The target is an ACT domain-containing protein from Gammaproteobacteria.

Target sequence: MPRNGGPRLAIVNANVPHMIERISKAISGAGINIMDMLNKSRGDIACTLVDTAASVSAETVAQISDIEGVLGVRVL

Starting nanobody, numbered sequentially along the chain: QVQLVESGGRLVQTGGSLRLSCAASGDTSSIDHNGWFRQAPGKEREFVAAIQPEEGPTYYADSVAGRFTISRDNAKNTVALQMNSLKPEDTAIYYCAAVQFLYDGDIDAYWGQGTQVTVSS

The predicted pose of the binder on its target:
Amino acid sequence: MPRNGGPRLAIVNANVPHMIERISKAISGAGINIMDMLNKSRGDIACTLVDTAASVSAETVAQISDIEGVLGVRVL
Amino acid sequence: QVQLVESGGRLVQTGGSLRLSCAASGDTSSIDHNGWFRQAPGKEREFVAAIQPEEGPTYYADSVAGRFTISRDNAKNTVALQMNSLKPEDTAIYYCAAVQFLYDGDIDAYWGQGTQVTVSS
Repeated sequence: MPRNGGPRLAIVNANVPHMIERISKAISGAGINIMDMLNKSRGDIACTLVDTAASVSAETVAQISDIEGVLGVRVL
Repeated sequence: QVQLVESGGRLVQTGGSLRLSCAASGDTSSIDHNGWFRQAPGKEREFVAAIQPEEGPTYYADSVAGRFTISRDNAKNTVALQMNSLKPEDTAIYYCAAVQFLYDGDIDAYWGQGTQVTVSS
């Protein structure tokens, strides 16, 4: 997914059901619009990229980090 | 290219403790996440714990939270898993994993050969 110069999250997650739903709910619940989203898996591990309209707060990063199956969150 | 070697797996009693270690070599500066997965006989490999290399957060499966602690020694390029209050359900082959982000949101995942942990009742 090409960069558009805006805020981006990179989430590494276990390849289990409902991960995209849970990640997007956490971001939308913070009132932040998702501009683009990509999920790519490789066996038991996947990466989820999310381009957001505004910078994601530390509180929202912590909420994403608390989702079972999240292996890491990076703000790019 | 990254090579991972696990060590420390053995037979322990229920309620016991064990420390696993994972040594990384090769292009380790490109690793974005380290983790541990496990596979019990007849089951799919499942997530156990993960850590980001530079004093980043730790992440745990609900089944091990509060009992297992992942840590990283950046000087030695090693990742450890401290396992306390072990249960027979923790019996599995434990695999060290390393994840590298690639261009366009793809990833590379590297795996060790695994180390056997057996928890007897």

All structures and binding outcomes here come from computation, not experiment.

## Design 1: D104E+D108G

How does predicted binding shift, if at all, with D104E+D108G in CDR3?

It shifts downward, and the starting nanobody stays. Binder D104 makes a backbone-to-backbone hydrogen bond with target M1, while binder D108 only grazes target R42. The mutant cannot be placed reliably on the target, so it is unclear whether the longer acid or the flexible, uncharged glycine is responsible.

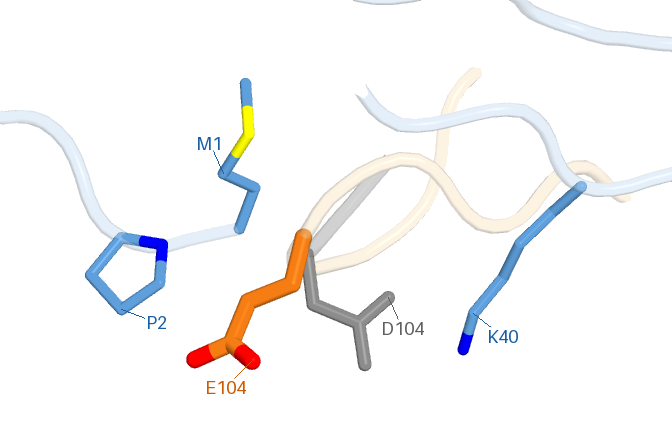
D104E near target M1, P2 and K40, with the old side chain gray, the new one orange and target residues blue. Throughout, dashed lines are the polar contacts of just the one model drawn; the text follows the consensus of the predictions, so the two can differ.

## Design 2: Y59L+D108G

Is Y59L+D108G likely to be harmful to binding?

Yes, likely very harmful, and no dependable complex emerges. Binder Y59, in CDR2, lies against target S65, V70, L71 and G72 and hydrogen-bonds to the backbone of target V73. Leucine has neither the broad ring nor the hydroxyl, which may explain the drop, although D108G could contribute.

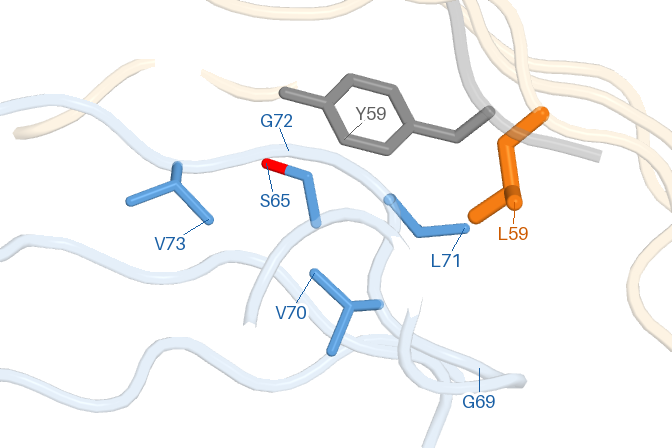
Y59L with target S65, V70, L71, G72 and V73.

## Design 3: T28V+Y103E

In the model, does T28V+Y103E tighten or loosen the complex?

It tightens the modelled complex, and this becomes the best design so far. Neither binder position, 28 in CDR1 or 103 in CDR3, touches the target consistently before or after. Their contacts do not explain the gain, and neither mutation can be credited alone. Both are carried forward.

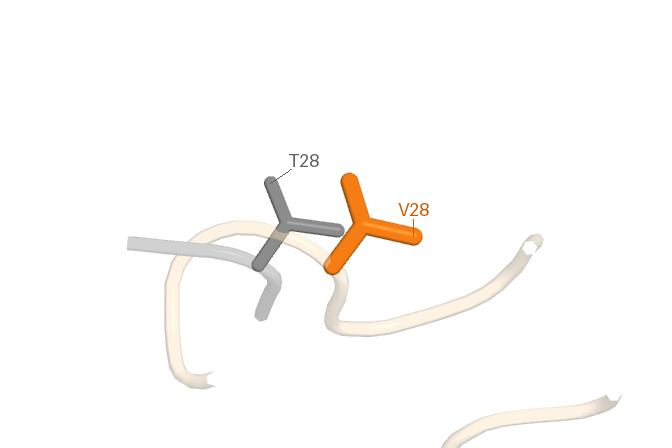
T28V, with no target residue close enough to draw.

## Design 4: D32E+Y59G

Which way does D32E+Y59G move predicted binding?

Downward from the best design so far. Binder D32, in CDR1, hydrogen-bonds through its backbone to target R74, which E32 only brushes. Glycine at 59 gives up all of the tyrosine's steady contacts. Binder F37 also trades target L71 for A14, and binder Q52 loses its bond to the target V73 backbone, suggesting that the disturbance spreads.

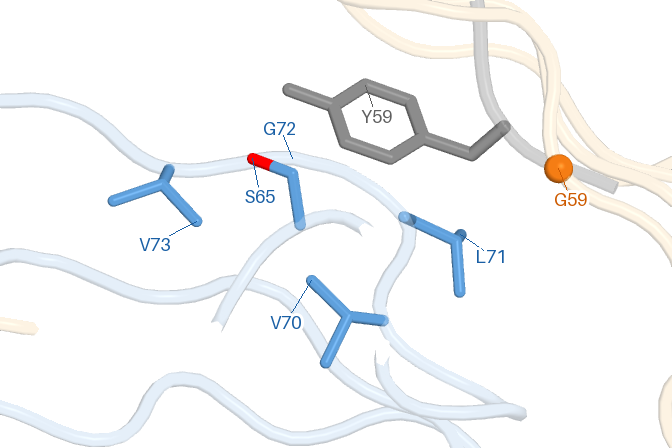
Y59G with target S65, V70, L71, G72 and V73.

## Design 5: H33F+Y59L

Should H33F+Y59L be expected to harm binding?

Yes, severely, and the model finds no reliable arrangement of the partners. Binder H33, in CDR1, rests against target V12 and G72 and hydrogen-bonds to target R74. Phenylalanine keeps a ring but cannot make that bond. Since Y59L also removes the tyrosine's ring and hydroxyl, either mutation could account for the result.

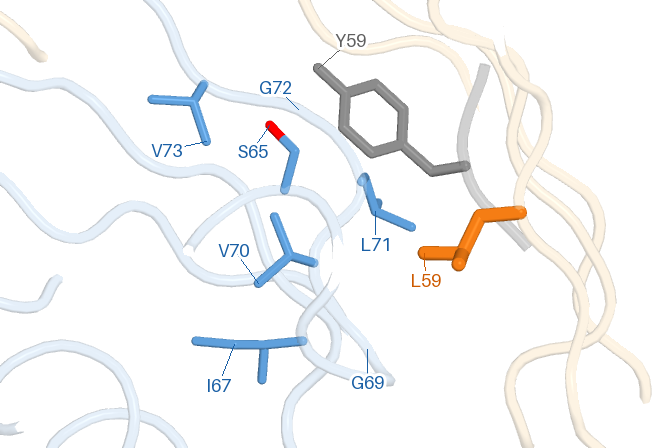
Y59L with target S65, I67 and G69 through V73.

## Design 6: D32K+G105S

Does the modelled complex tighten or loosen with D32K+G105S?

It loosens. Binder K32 leans on target R74 without the former backbone hydrogen bond, putting positive charge near an arginine. In CDR3, G105 skims target L38, K40, C47 and L49, whereas S105 settles against L49. Binder E55 gains a salt bridge to target R74, but binder Y59 loses its bond to target V73, and binder I107 leaves target I45. The new contacts apparently do not repay the losses.

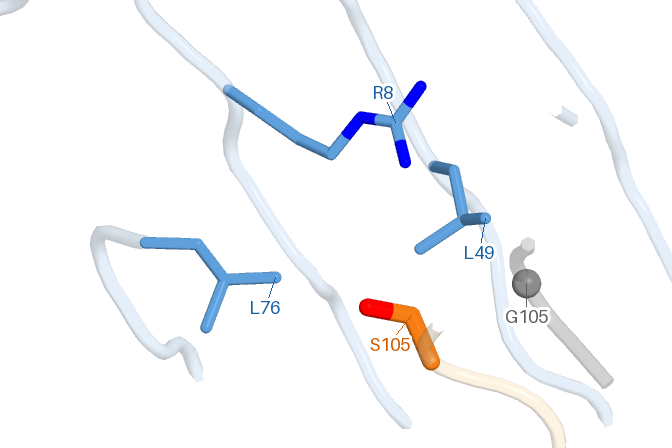
G105S near target R8, L49 and L76, with the old binder laid onto the new pose.

## Design 7: Y59D+G105K

What happens to predicted binding with Y59D+G105K?

It falls sharply, leaving no trustworthy model of the complex. Aspartate at binder position 59 offers a short, charged side chain to a largely nonpolar target patch. Lysine at binder position 105 adds bulk and positive charge where glycine sits close to target K40. Both are plausible liabilities, and this design cannot separate them.

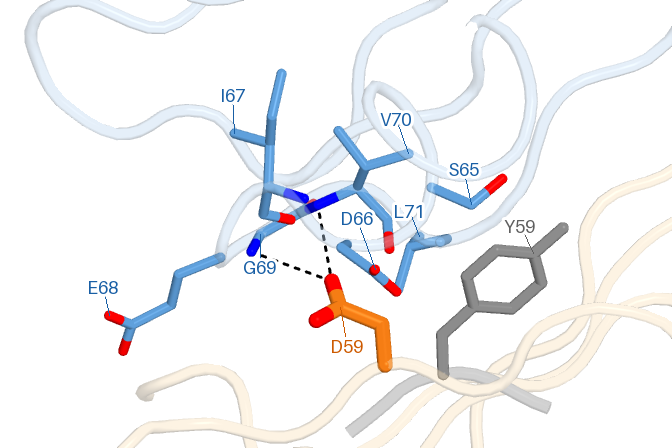
Y59D with target S65 through L71.

## Design 8: A109P

Is A109P, in CDR3, likely to hurt binding?

Yes, it is likely harmful. Binder A109 only grazes target I45, and P109 makes firmer contact with target R42. However, neighboring binder D108 loses the salt bridge it makes with R42 in the best design so far. Binder F101 also leaves target R74, and binder Q52 loses its bond to target V73. Proline restricts the backbone and may hold the loop in a less suitable shape.

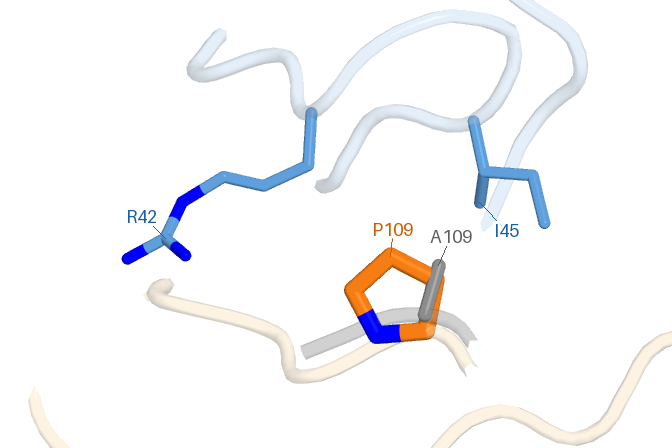
A109P with target R42 and I45.

## Design 9: Y59V+V99F

In the model, is the complex tighter or looser with Y59V+V99F?

The modelled complex is much looser. Binder V59 touches target E68 in place of the tyrosine's whole patch. In CDR3, V99 contacts target V12 and I45, while the larger F99 contacts I45 and L71. Despite some new contacts elsewhere, binder H33 leaves target V12, and binder D32 and Q52 lose their hydrogen bonds. Shrinking one side chain while enlarging another may reseat the nanobody.

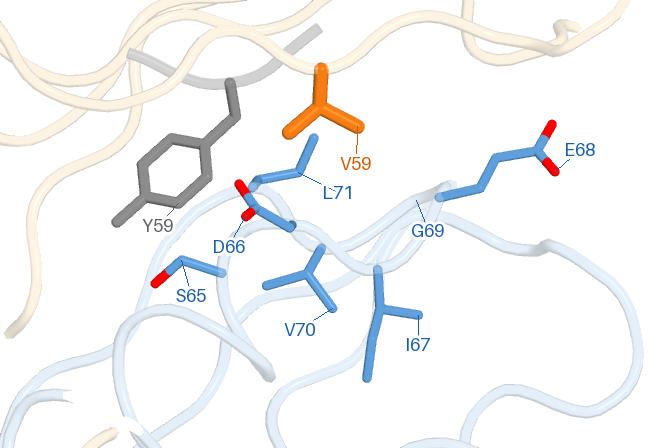
Y59V with target S65 through L71.

## Design 10: Y59W+A97Q

How does Y59W+A97Q shift predicted binding?

Far downward, and the nanobody's placement becomes uncertain. Tryptophan keeps binder position 59 aromatic, but it is bulkier than tyrosine and its hydrogen-bond donor sits elsewhere. Binder A97, in CDR3, lies just within reach of target I45, where a longer, polar glutamine may fit poorly. Either could be the cause.

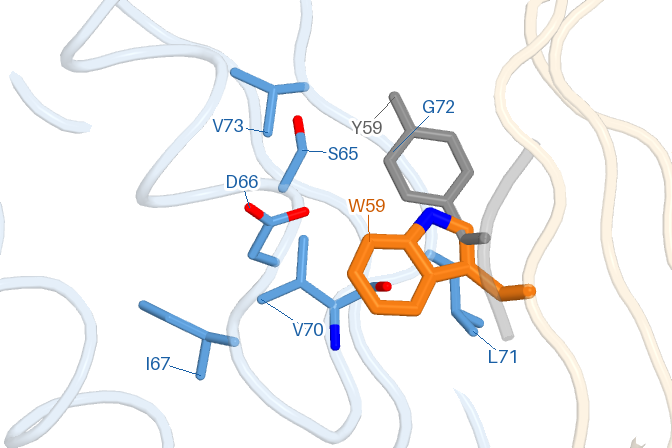
Y59W with target S65, D66, I67 and V70 through V73.

## Design 11: Q52L

Is Q52L likely to be harmful to binding?

Yes, likely very harmful, with no reliable complex to inspect. Binder Q52, in CDR2, lies against target G72 and hydrogen-bonds to the backbone of target V73. This mutation comes alone, so the effect belongs to position 52. An exposed stretch of target backbone probably suits a slender, polar amide better than a branched hydrocarbon.

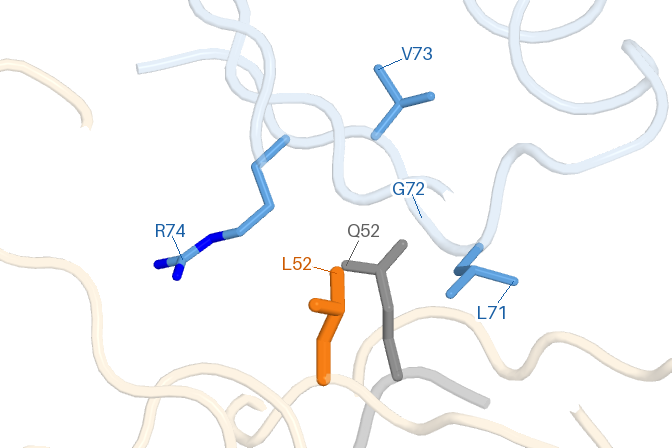
Q52L with target L71, G72, V73 and R74.

## Design 12: H33E+Y59I

Does H33E+Y59I tighten or loosen the predicted complex?

It loosens it. An acid might seem a natural partner for target R74, but binder E33 contacts target L71 instead, giving up the histidine's contacts with V12, G72 and R74. Binder I59 only skims target S65, I67, G69 and V70. Binder D32 and Q52 lose hydrogen bonds too, so the fit along target G72 to R74 appears to suffer.

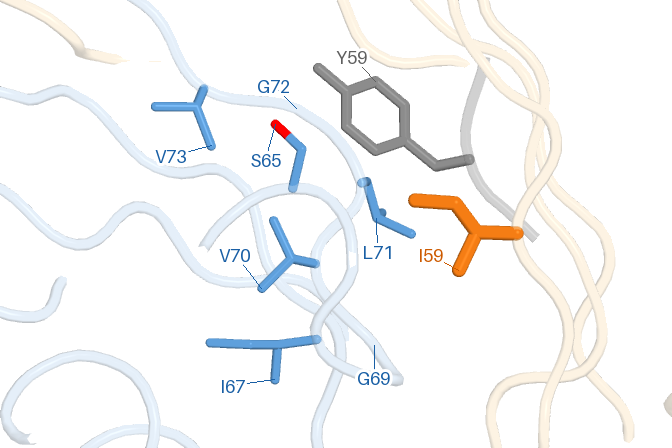
Y59I with target S65, I67 and G69 through V73.

## Design 13: F101L

Where does F101L, in CDR3, take predicted binding?

Sharply upward, making this the best design so far. Binder F101 touches target A10, V12, C47 and R74, and L101 keeps only V12. Elsewhere, the backbone of binder D104 gains a hydrogen bond to target K40, and binder R45 settles against target D44. The smaller side chain may let the loop sit more comfortably while keeping a hydrophobic contact. F101L joins T28V+Y103E from here on.

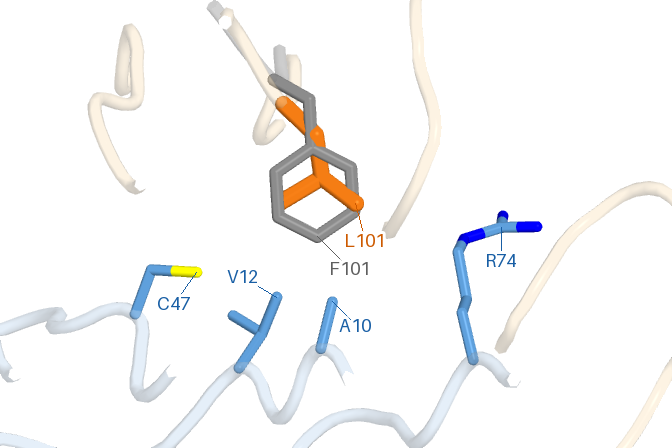
F101L with target A10, V12, C47 and R74.

## Design 14: H33I

Is binding expected to suffer with H33I?

Yes, the predicted loss is large. In the best design so far, binder H33 touches target V12 and G72 and hydrogen-bonds to target R74 and the L71 backbone. Isoleucine contacts V12 and L71, but its side chain makes no hydrogen bonds. Binder D32 and Q52 lose theirs as well, and a new salt bridge from binder D106 to target R42 does not compensate. This site seems to need histidine's combination of flat shape and polarity.

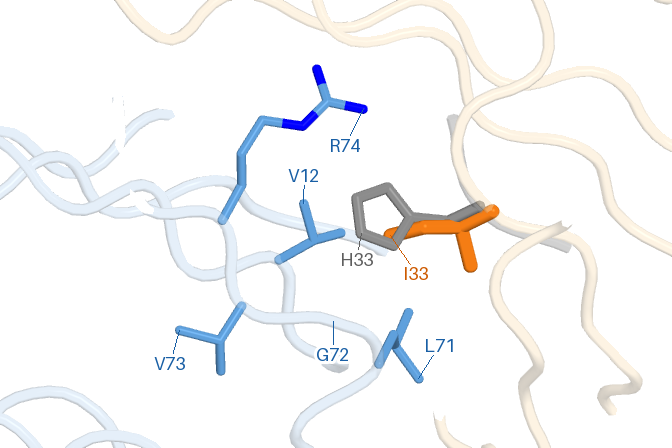
H33I with target V12, L71, G72, V73 and R74.

## Design 15: Q100R

In the model, does Q100R tighten or loosen the complex?

Neither; the modelled binding is about the same. Binder position 100 lies between interface residues in CDR3, yet neither glutamine nor arginine touches the target steadily. The added charge probably has no partner to act on. The mutation is not kept.

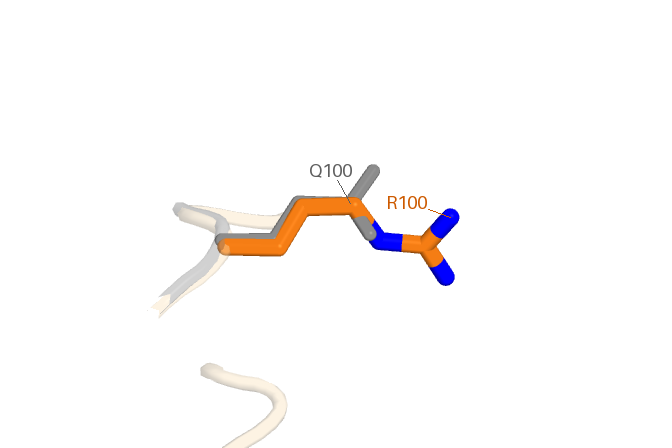
Q100R, with no target residue near enough to be shown.

## Design 16: Y59L+D108P

How does predicted binding respond to Y59L+D108P?

It drops steeply, and no dependable complex forms in the model. Binder Y59 still covers target S65, V70, L71 and G72 in the best design so far, and binder D108 forms a salt bridge with target R42. The pair removes both ring and charge while stiffening CDR3. Every design containing Y59L fares much worse, though always with a second mutation.

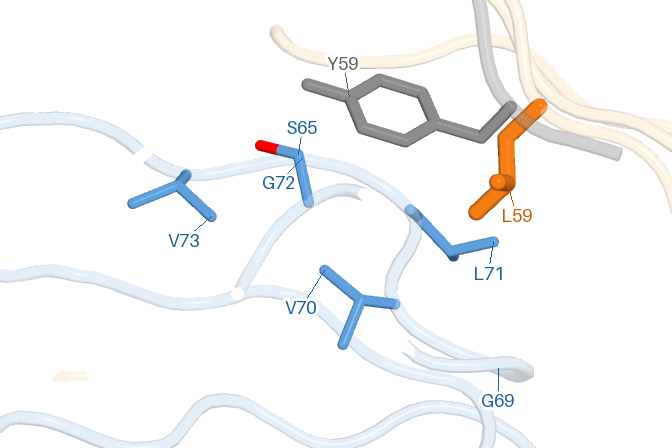
Y59L with target S65 and G69 through V73.

## Design 17: Q52F+I107T

Is Q52F+I107T likely to damage binding?

Yes, likely severely, and the binding arrangement is left unresolved. Like leucine, phenylalanine at binder position 52 puts nonpolar bulk beside the target backbone. Binder I107, in CDR3, nestles against target R42, I45 and A46, with its backbone hydrogen-bonded to R42. Threonine would offer less hydrophobic surface there, but its share of the loss is unknown.

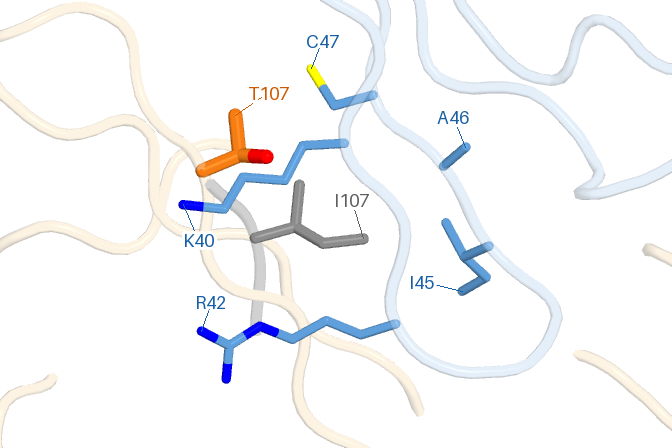
I107T with target K40, R42, I45, A46 and C47.

## Design 18: E54R+P57N

Does the modelled complex tighten or loosen with E54R+P57N in CDR2?

It tightens, and both mutations are kept. Neither original binder residue touches the target steadily, and N57 does not either. Binder R54 sits near the like charge of target R74, and binder Q52 loses its bond to the target V73 backbone, so these contacts do not explain the gain. That bond is evidently dispensable here, which suggests that shape also matters at position 52.

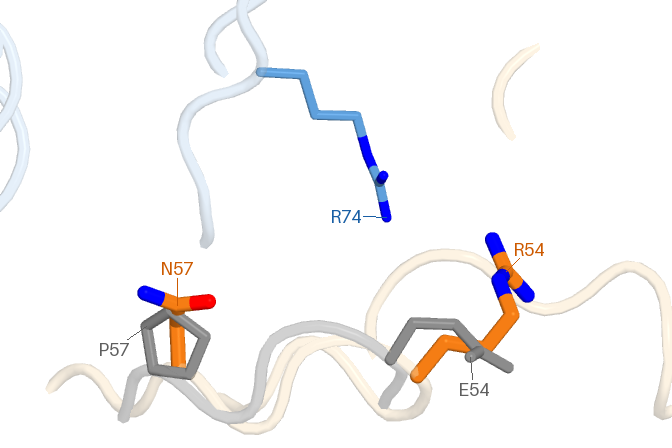
E54R+P57N with target R74.

## What the target wants from a binder

The best design overall carries T28V+E54R+P57N+F101L+Y103E. It is predicted to bind far better than the starting nanobody, with a confidently modelled interface.

Final sequence: QVQLVESGGRLVQTGGSLRLSCAASGDVSSIDHNGWFRQAPGKEREFVAAIQPREGNTYYADSVAGRFTISRDNAKNTVALQMNSLKPEDTAIYYCAAVQLLEDGDIDAYWGQGTQVTVSS

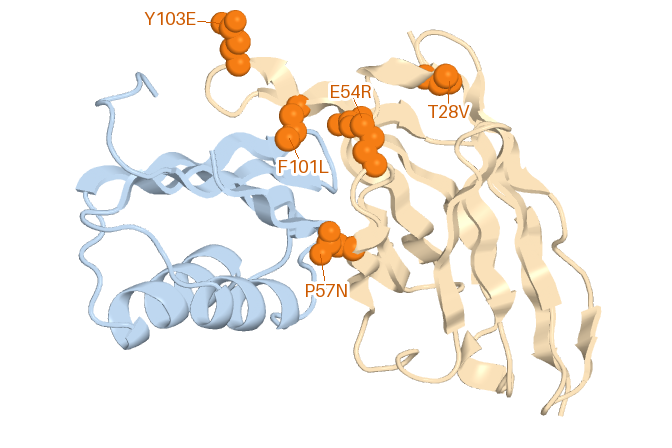
The whole final complex, with the target pale blue, the binder pale orange and side chains that differ from the start as orange spheres.

The predictions favor flat or slender side chains that can hydrogen-bond along target V70 to R74: binder H33, Q52 and Y59. Single nonpolar replacements at 33 and 52 are very costly in the model. Every design replacing Y59 also fares worse, although none changes it alone.

Around these, the favored design covers the target's nonpolar surface with hydrophobic residues. Binder F37, F47 and A50 meet target L71, while binder F37, V99, I107 and W111 meet target I45. At binder position 101, the predictions strongly prefer leucine to phenylalanine against target V12, even though it touches less of the target.

Charged partners complete the modelled interface: binder E55, D106 and D108 pair with target R74, K40 and R42, respectively, and binder R45 pairs with target D44. Of these, only D108 is mutated, and never alone, so their individual worth is uncertain.

The predictions argue against proline at binder position 109, against replacing H33 or Q52 with nonpolar residues and, less directly, against giving up Y59. They leave room for change at binder positions 28, 54, 57, 100 and 103, which start without steady target contacts.